# Side-chain swaps in a minibinder against a LexA repressor DNA-binding domain-containing protein

The surface covered by the binder was a largely helical part of the target, a LexA repressor DNA-binding domain-containing protein from Betaproteobacteria. The binder had 66 residues, arranged as two helices joined by a loop. All structures and changes in binding described here were predicted by computation, and none was measured.

Target sequence: MESTVEHANSYLQYLELSQKTKMYQAMFAERPICEKLLGMIALENEAGKPYTVSEIMRLEHLGSPCTIHRRMETLREAGLIAQVYKNGDRRTKYLVPTRTASRYFKVMDHVIRQSIAISHSVSA

Starting binder sequence: SLSRSEKERLTQEIKEIAREARSLFIEMKKEIRKKGGPNAEELLKAVEESFEMMMDMLEQMLSQIN

This is the structural model for those sequences.
């Protein structure tokens, strides 16, 4: 059973905790824009609606279009995202995470789950 | 509050995360060096910084257990 609570909760819980706690606020503020951008690309791809290159530029809360483009290219050069065409449309490139990015997300998911467990036990 | 045995279990889980992260970050650096793109040095620095931030976070988690 894919519960919106567990699958979405590891990332959403991380975002909520990073905004509400001193320790997580430090991690959120220092998180590289590339890592945040990678997470958004992966989430939309998992939902079946991967970003186009044009659409990624509209994430204005992450910076100017020039900055976002530069960070997207950094992710691609690092092998963390790939550009793919959908069948029947050779003009539109979509952004998807690679296998290396999936391994990174698995490590981060484990970190976040343990962080939440410890925070609840300490706070209680 | 945490029992002594739960503190020990959580400590071992955090150490395992640290080992998994080290392995992943070593592999990521290997792939960047192998590809040798024009931004390889900058990317290696970014990967190392991300690893250091993760290790700092894990150390803070260990401190909270005590």
């Amino acid at each position: 059973m894919e519960s919106t609570v567990e699958h979405a909760n590891s990332y959403l819980q991380y975002l909520e905790l990073s905004q509400k706690t001193k320790m997580y606020q430090a991690m959120f503020a220092e998180r590289p824009i590339c890592e945040k951008l990678l997470g958004m690309i992966a989430l939309e791809n998992e939902a079946g609606k991967p970003y186009t290159v044009s659409e990624i530029m509209r994430l204005e809360h992450l910076g100017s279009p020039c900055t976002i483009h530069r960070r997207m290219e950094t992710l691609r050069e690092a092998g963390l995202i790939a550009q793919v065409y959908k069948n029947g449309d050779r003009r539109t490139k979509y952004l998807v995470p690679t296998r290396t990015a999936s391994r990174y997300f698995k490590v981060m998911d484990h970190v976040i789950r343990q962080s939440i467990a410890i925070s609840h036990s300490v706070s209680a | 509050s945490l029992s002594r045995s739960e503190k020990e279990r959580l400590t071992q889980e955090i150490k395992e995360i640290a080992r998994e992260a080290r392995s992943l970050f070593i592999e990521m650096k290997k792939e960047i060096r192998k590809k040798g793109g024009p931004n390889a040095e900058e990317l290696l620095k970014a990967v190392e910084e991300s690893f250091e931030m993760m290790m700092d976070m894990l150390e803070q988690m260990l401190s909270q257990i005590n």

Each variant was made from the best design up to that point, called the current lead, and compared with it. The starting design was the first lead.

(1) E13K+K35F reversed the charge at binder position 13 and replaced Lys35 with an aromatic residue, both in the first helix. The starting design could not be placed reliably on the target, so its residues had no assignable contacts. For predicted binding, the pair was detrimental, and it was dropped. The variant's placement was also uncertain, leaving no contacts to explain the loss.

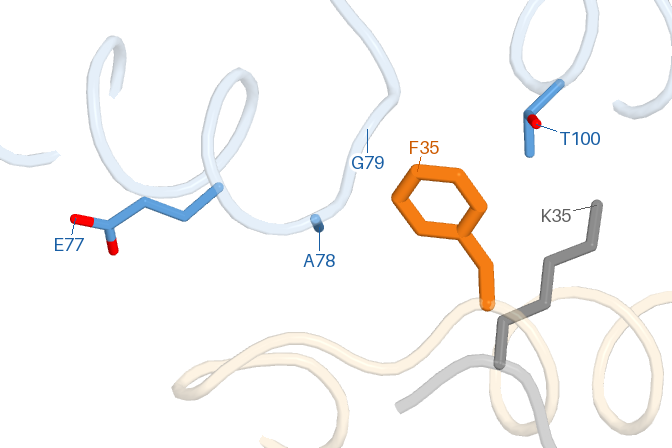
K35F near target Glu77, Ala78, Gly79 and Thr100, with the old binder overlaid on the new pose, the old side chain in gray, the new one in orange and target residues in blue. Only one of the repeated predictions is pictured each time, with dashes for its possible hydrogen bonds; only those that persist from model to model count as bonds in the text.

(2) I32T+M57A shortened two hydrophobic binder residues, Ile32 in the first helix and Met57 in the second. With these swaps, the computed affinity fell. No dependable complex emerged, so a cost from losing nonpolar surface was only a possibility.

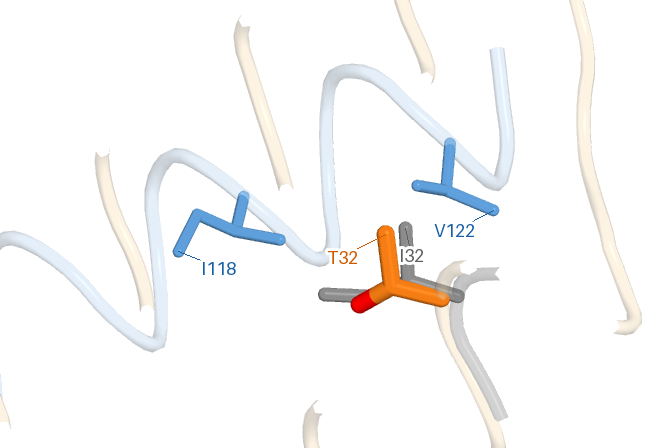
I32T with target Ile118 and Val122, the old binder overlaid on the new pose.

(3) I32E+Q60D put an acidic side chain on each binder helix, in place of Ile32 and Gln60. The modeling suggested that the pair loosened binding relative to the current lead. The binder still had no settled position, and neither new charge could be assigned a partner.

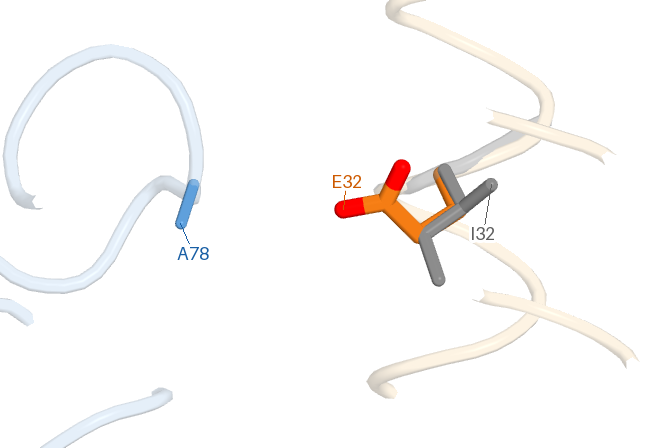
I32E with target Ala78, the old binder overlaid on the new pose.

(4) E13S+M54F exchanged binder Glu13 for a small polar residue and the flexible Met54, in the second helix, for a rigid ring. Predicted binding came out weaker than for the current lead. The complex was too uncertain to show why.

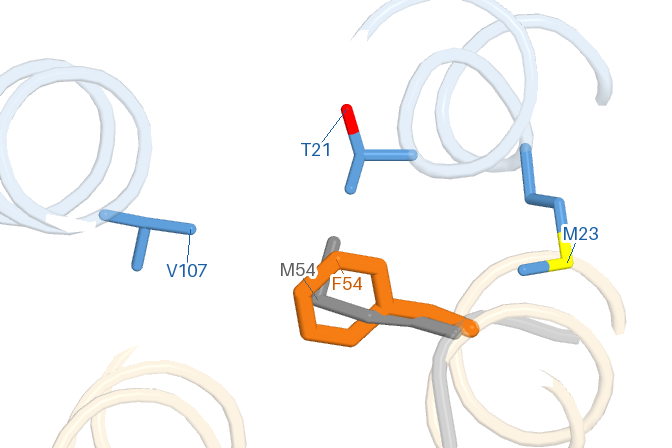
M54F with target Thr21, Met23 and Val107, the old binder overlaid on the new pose.

(5) E13D+E20L altered two glutamates of the binder's first helix, shortening one and making the other hydrophobic. The variant behaved as a compromised binder in the prediction. Its contacts could not be established. Aspartate generally suits helices less well than glutamate, which may have contributed.

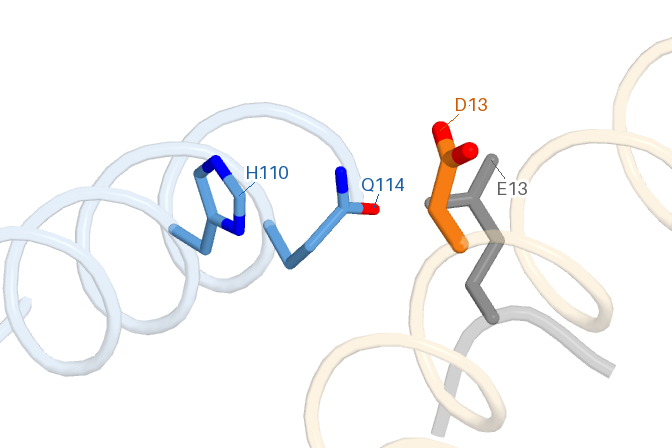
E13D with target His110 and Gln114.

(6) E20I+S23A removed the polar groups of binder Glu20 and Ser23, about one turn apart in the first helix. The swaps left the design a weaker predicted binder. Neither new side chain could form hydrogen bonds, but without a trustworthy complex the loss could not be traced to any contact.

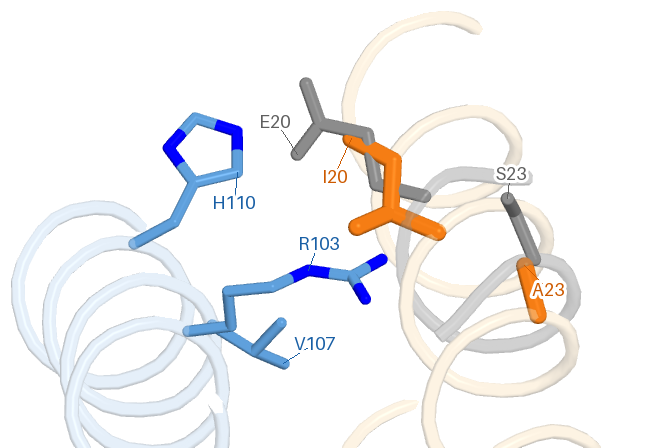
E20I+S23A with target Arg103, Val107 and His110.

(7) S50L+M61F added hydrophobic bulk to the binder's second helix, replacing Ser50 and Met61. For modeled binding, the pair was detrimental, and the starting design remained the current lead. The binding geometry was again unresolved and offered no explanation.

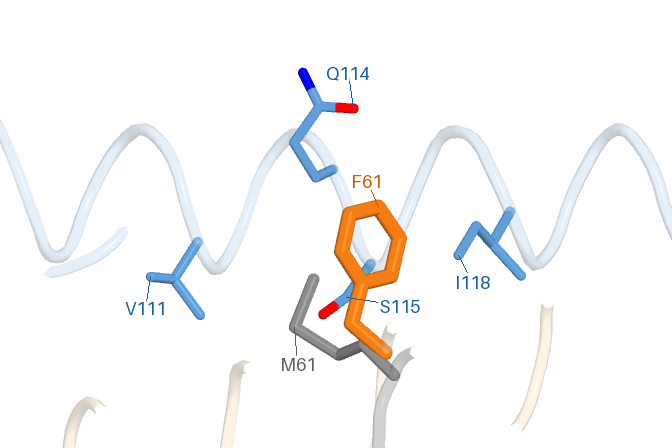
M61F with target Val111, Gln114, Ser115 and Ile118.

(8) I14V+E31N trimmed binder Ile14 by one carbon and replaced Glu31 with a shorter, neutral amide, both in the first helix. With these swaps, predicted affinity rose, and the variant became the current lead. The binder now took up a well-defined position on the target. Its Val14 only grazed target Ile118, and its Asn31 made no persistent contact, so direct interactions did not explain the gain. Less bulk or less negative charge may have let the helix settle, but the two effects were not separated.

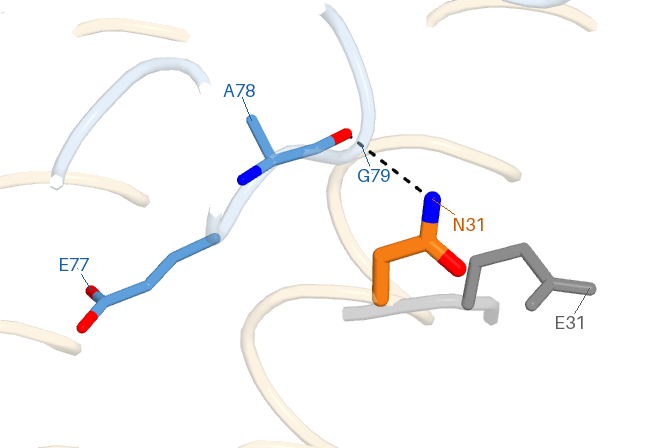
E31N with target Glu77, Ala78 and Gly79.

(9) E13Q+N39R neutralized binder Glu13, which lay against target Gln114 and hydrogen-bonded to it, and replaced Asn39, a loop residue with no regular partner. The modeled complex suggested that the pair tightened binding, and both swaps were carried forward. Gln13 kept both interactions with Gln114. Arg39 hydrogen-bonded to target Thr74 and rested against Arg70, despite lying close to the positive charges of target Arg70 and Arg71. Elsewhere, binder Met61 gained contact with Gln114, and binder Leu43 lost contact with target Glu77. The longer reach of arginine may have outweighed the repulsion, although Gln13 could also have contributed.

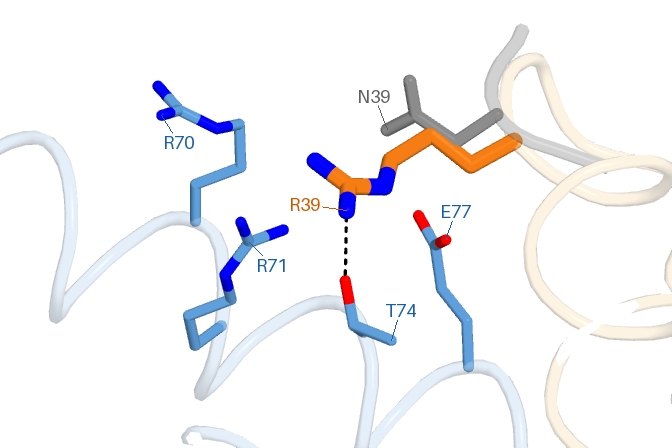
N39R with target Arg70, Arg71, Thr74 and Glu77.

(10) E20W+S23E replaced binder Glu20 and Ser23, which hydrogen-bonded to target His110 and Arg103, respectively. Computed binding came out far weaker than for the current lead, and the variant was discarded. The binder could no longer be placed with confidence. Glutamate can pair with arginine, but any such benefit was apparently outweighed, perhaps because two larger side chains disrupted the existing hydrogen bonds.

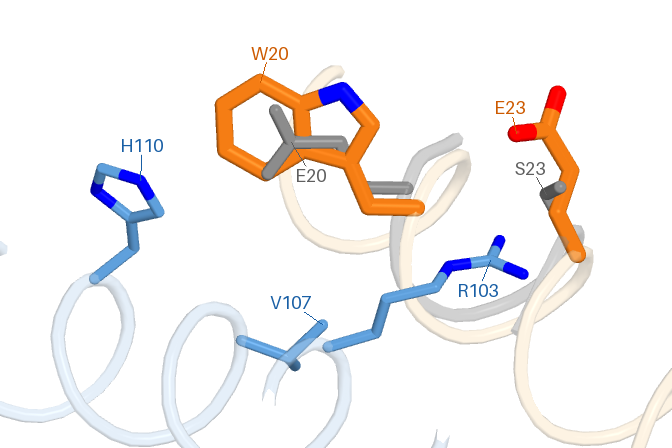
E20W+S23E with target Arg103, Val107 and His110.

(11) A21I+R39L enlarged binder Ala21, a first-helix residue in light contact with target Val107, and replaced Arg39, the partner of target Thr74 and Arg70. The variant behaved as a severely compromised binder in the model and was not kept. It had no reliable binding position. Leucine could not supply the side-chain hydrogen bond to Thr74, and a branched isoleucine may have crowded Val107. Either could have caused the loss.

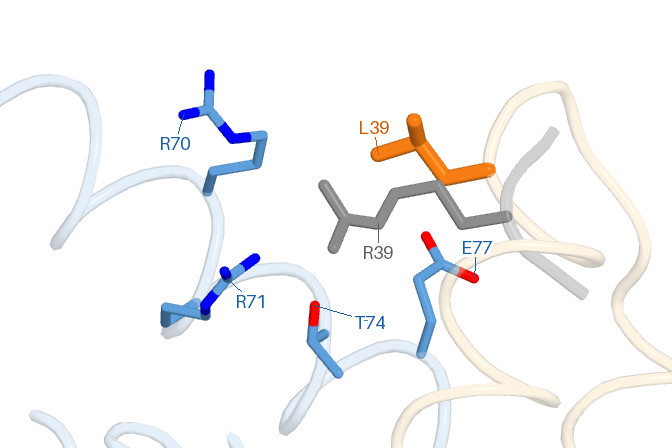
R39L with target Arg70, Arg71, Thr74 and Glu77.

(12) A46Q lengthened binder Ala46, a second-helix residue that made no lasting contact with the target. The swap left the design a weaker predicted binder, and alanine was retained. Gln46 only brushed target Cys34 and Arg71. These marginal contacts probably did not repay the cost of accommodating a flexible polar side chain in place of a compact, helix-favoring one.

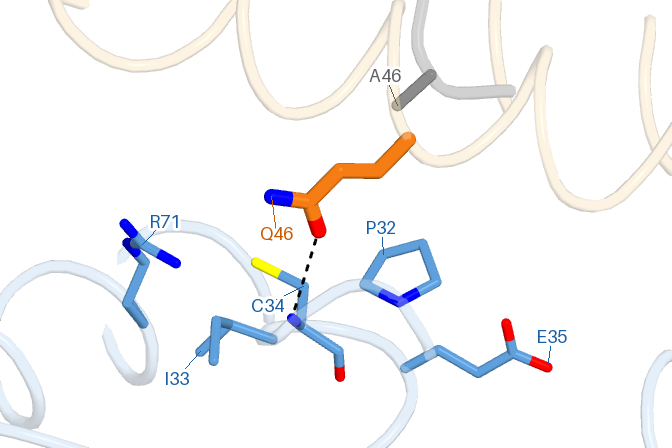
A46Q with target Pro32, Ile33, Cys34, Glu35 and Arg71.

(13) M61L replaced binder Met61, which lay across target Val111, Gln114, Ser115 and Ile118, with a branched residue of similar size. For predicted binding, the swap was strongly detrimental, and methionine stayed. Leu61 still met Ser115 and Ile118 but lost Val111 and Gln114. Hydrophobicity alone seemed insufficient here, and the length and flexibility of methionine probably let it span two turns of the target helix. The earlier result with a rigid phenylalanine fitted this reading, although that variant carried a second swap.

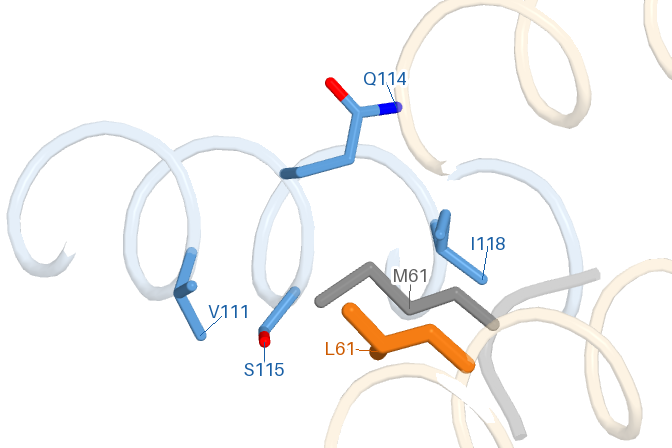
M61L with target Val111, Gln114, Ser115 and Ile118.

(14) A21F+L58W put aromatic rings in place of binder Ala21 and the second-helix Leu58, which lightly touched target Val107 and Val111, respectively. With these swaps, computed affinity fell sharply, and the current lead was unchanged. The complex lost its defined arrangement. The light contacts may have marked narrow gaps between helices, with too little room for one or both rings.

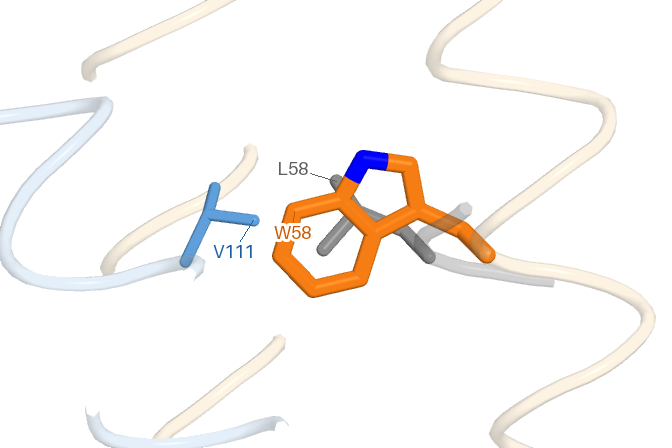
L58W with target Val111, the variant overlaid on the earlier design's pose.

(15) K35A cut back binder Lys35, which leaned on target Glu77 but also sat near the positive charge of target Arg76. The modeled complex suggested that the swap tightened binding, and the variant became the current lead. Ala35 kept the Glu77 contact without the like-charge encounter. Binder Asn31 now lay against target Ala78 and hydrogen-bonded to its backbone, and binder Glu27 gained packing against target Thr100, while binder Met28 lost contact with target Leu80. Removing charge and bulk probably let this end of the helix sit more snugly. Phenylalanine, tried earlier alongside E13K, had removed the charge but remained bulky.

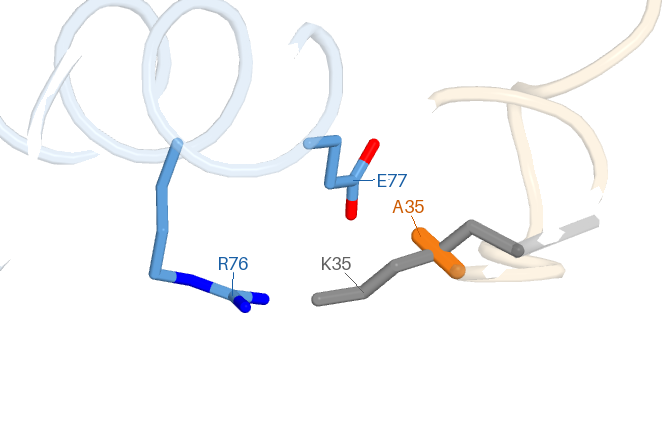
K35A with target Arg76 and Glu77.

(16) E20N+E27R replaced two acidic residues of the binder's first helix. Glu20 hydrogen-bonded to target His110, while Glu27 formed a salt bridge with target Arg103 and met Thr100 through both packing and a hydrogen bond. Predicted binding came out much weaker than for the current lead, so both glutamates were kept. No dependable placement remained. An arginine at position 27 would be expected to repel Arg103, and asparagine may have been too short to reach His110, but the share of each was unknown.

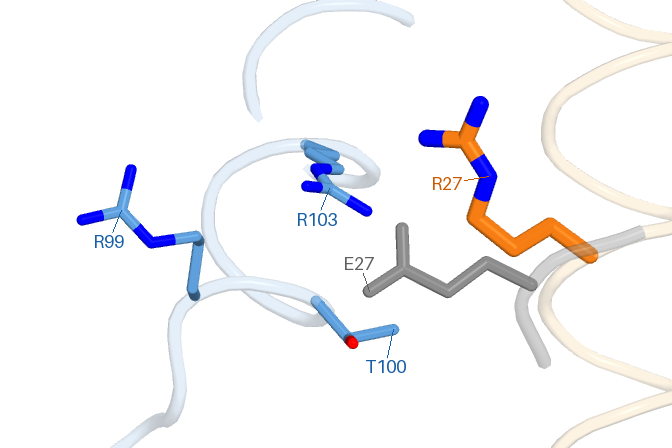
E27R with target Arg99, Thr100 and Arg103.

(17) N31A+L58W removed the amide of binder Asn31, which contacted target Ala78 and Gly79 and bonded to the Ala78 backbone, and enlarged binder Leu58 beside target Val111. In the prediction, the variant behaved as a greatly compromised binder, and it was set aside. Its position on the target was uncertain. Both variants containing Trp58 had fared very poorly, which pointed to crowding, but that swap was never tried alone and the missing hydrogen bond was also a plausible cause.

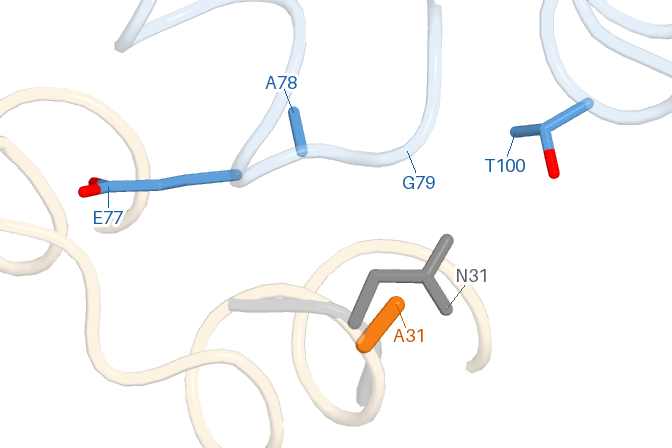
N31A with target Glu77, Ala78, Gly79 and Thr100, the variant overlaid on the earlier design's pose.

(18) I17T+M53Q made two hydrophobic binder residues polar. Ile17, in the first helix, pressed against target His110, Val111 and Gln114, whereas Met53, in the second, had no consistent target contact. The swaps left the design a stronger predicted binder, and both were kept. Thr17 stayed against His110, gave up Val111 and hydrogen-bonded to Gln114, while Gln53 remained without a partner. The hydrogen bond from binder Gln13 to Gln114 shifted to the binder's backbone, and binder Leu24 and Met61 lost contact with target Val107 and Val111, respectively. A small hydroxyl-bearing residue may have suited the polar His110 and Gln114 well enough to offset the lost packing, though an indirect effect of M53Q was not excluded.

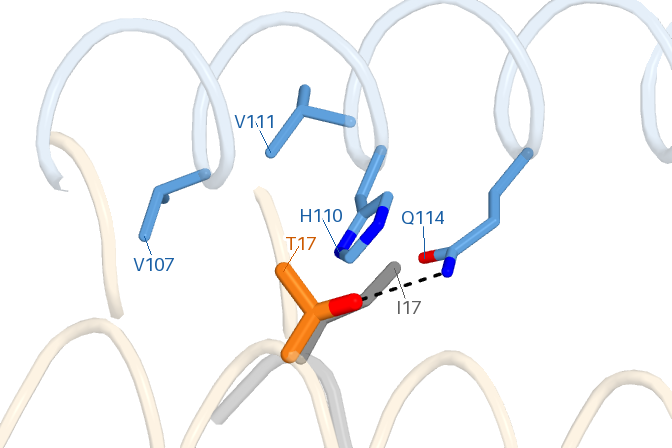
I17T with target Val107, His110, Val111 and Gln114.

The best design overall was E13Q+I14V+T17-containing variant 18, which differed from the start by E13Q+I14V+I17T+E31N+K35A+N39R+M53Q. It was predicted to bind far better than the starting design, and its interface was modeled with confidence.

Final binder sequence: SLSRSEKERLTQQVKETAREARSLFIEMKKNIRKAGGPRAEELLKAVEESFEQMMDMLEQMLSQIN

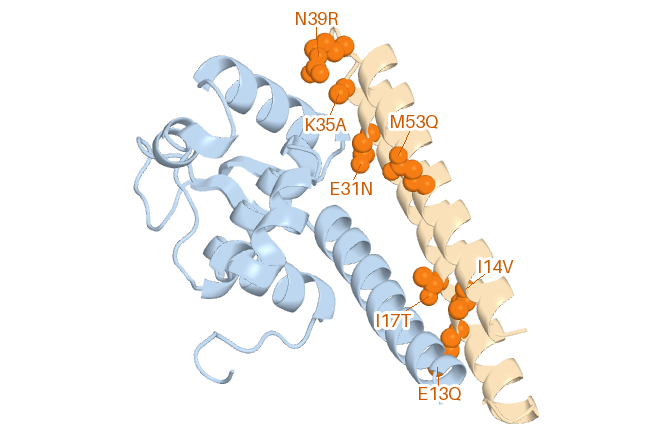
The whole final complex, with the target in pale blue, the binder in pale orange and the side chains that differ from the start as orange spheres.

The predictions favored a binder whose first helix met the target with a row of polar side chains. Binder Gln13 and Thr17 engaged target Gln114, Glu20 engaged His110, and Ser23 and Glu27 engaged Arg103, with Glu27 also bonding to Thr100. Further along, binder Asn31 bonded to the backbone of target Ala78, and the loop residue Arg39 reached target Thr74. Nonpolar binder residues completed the interface. Leu2, Leu10 and Val14 lay against target Ser121, Ala117 and Gln114, Leu24 against Arg103 and Tyr104, and Ile32, Ala35 and Leu43 against the patch formed by Thr74, Glu77 and Ala78. Binder Met54, Met57, Met61 and Ile65 followed the target's hydrophobic stripe of Val107, Val111 and Ile118.

The clearest predicted preferences came from single swaps in the binder: alanine over lysine at 35, alanine over glutamine at 46, and flexible methionine over leucine at 61. Paired swaps gave less certain support for an acid at 20 and 27, a small hydroxyl-bearing residue at 17 and 23, a neutral amide at 31 and a long hydrogen-bond donor at 39. With the same caveat, the predictions favored avoiding larger side chains at 21 and 58, a positive charge facing target Arg103, and nonpolar replacements for the hydrogen-bonding residues at 20, 23, 31 and 39.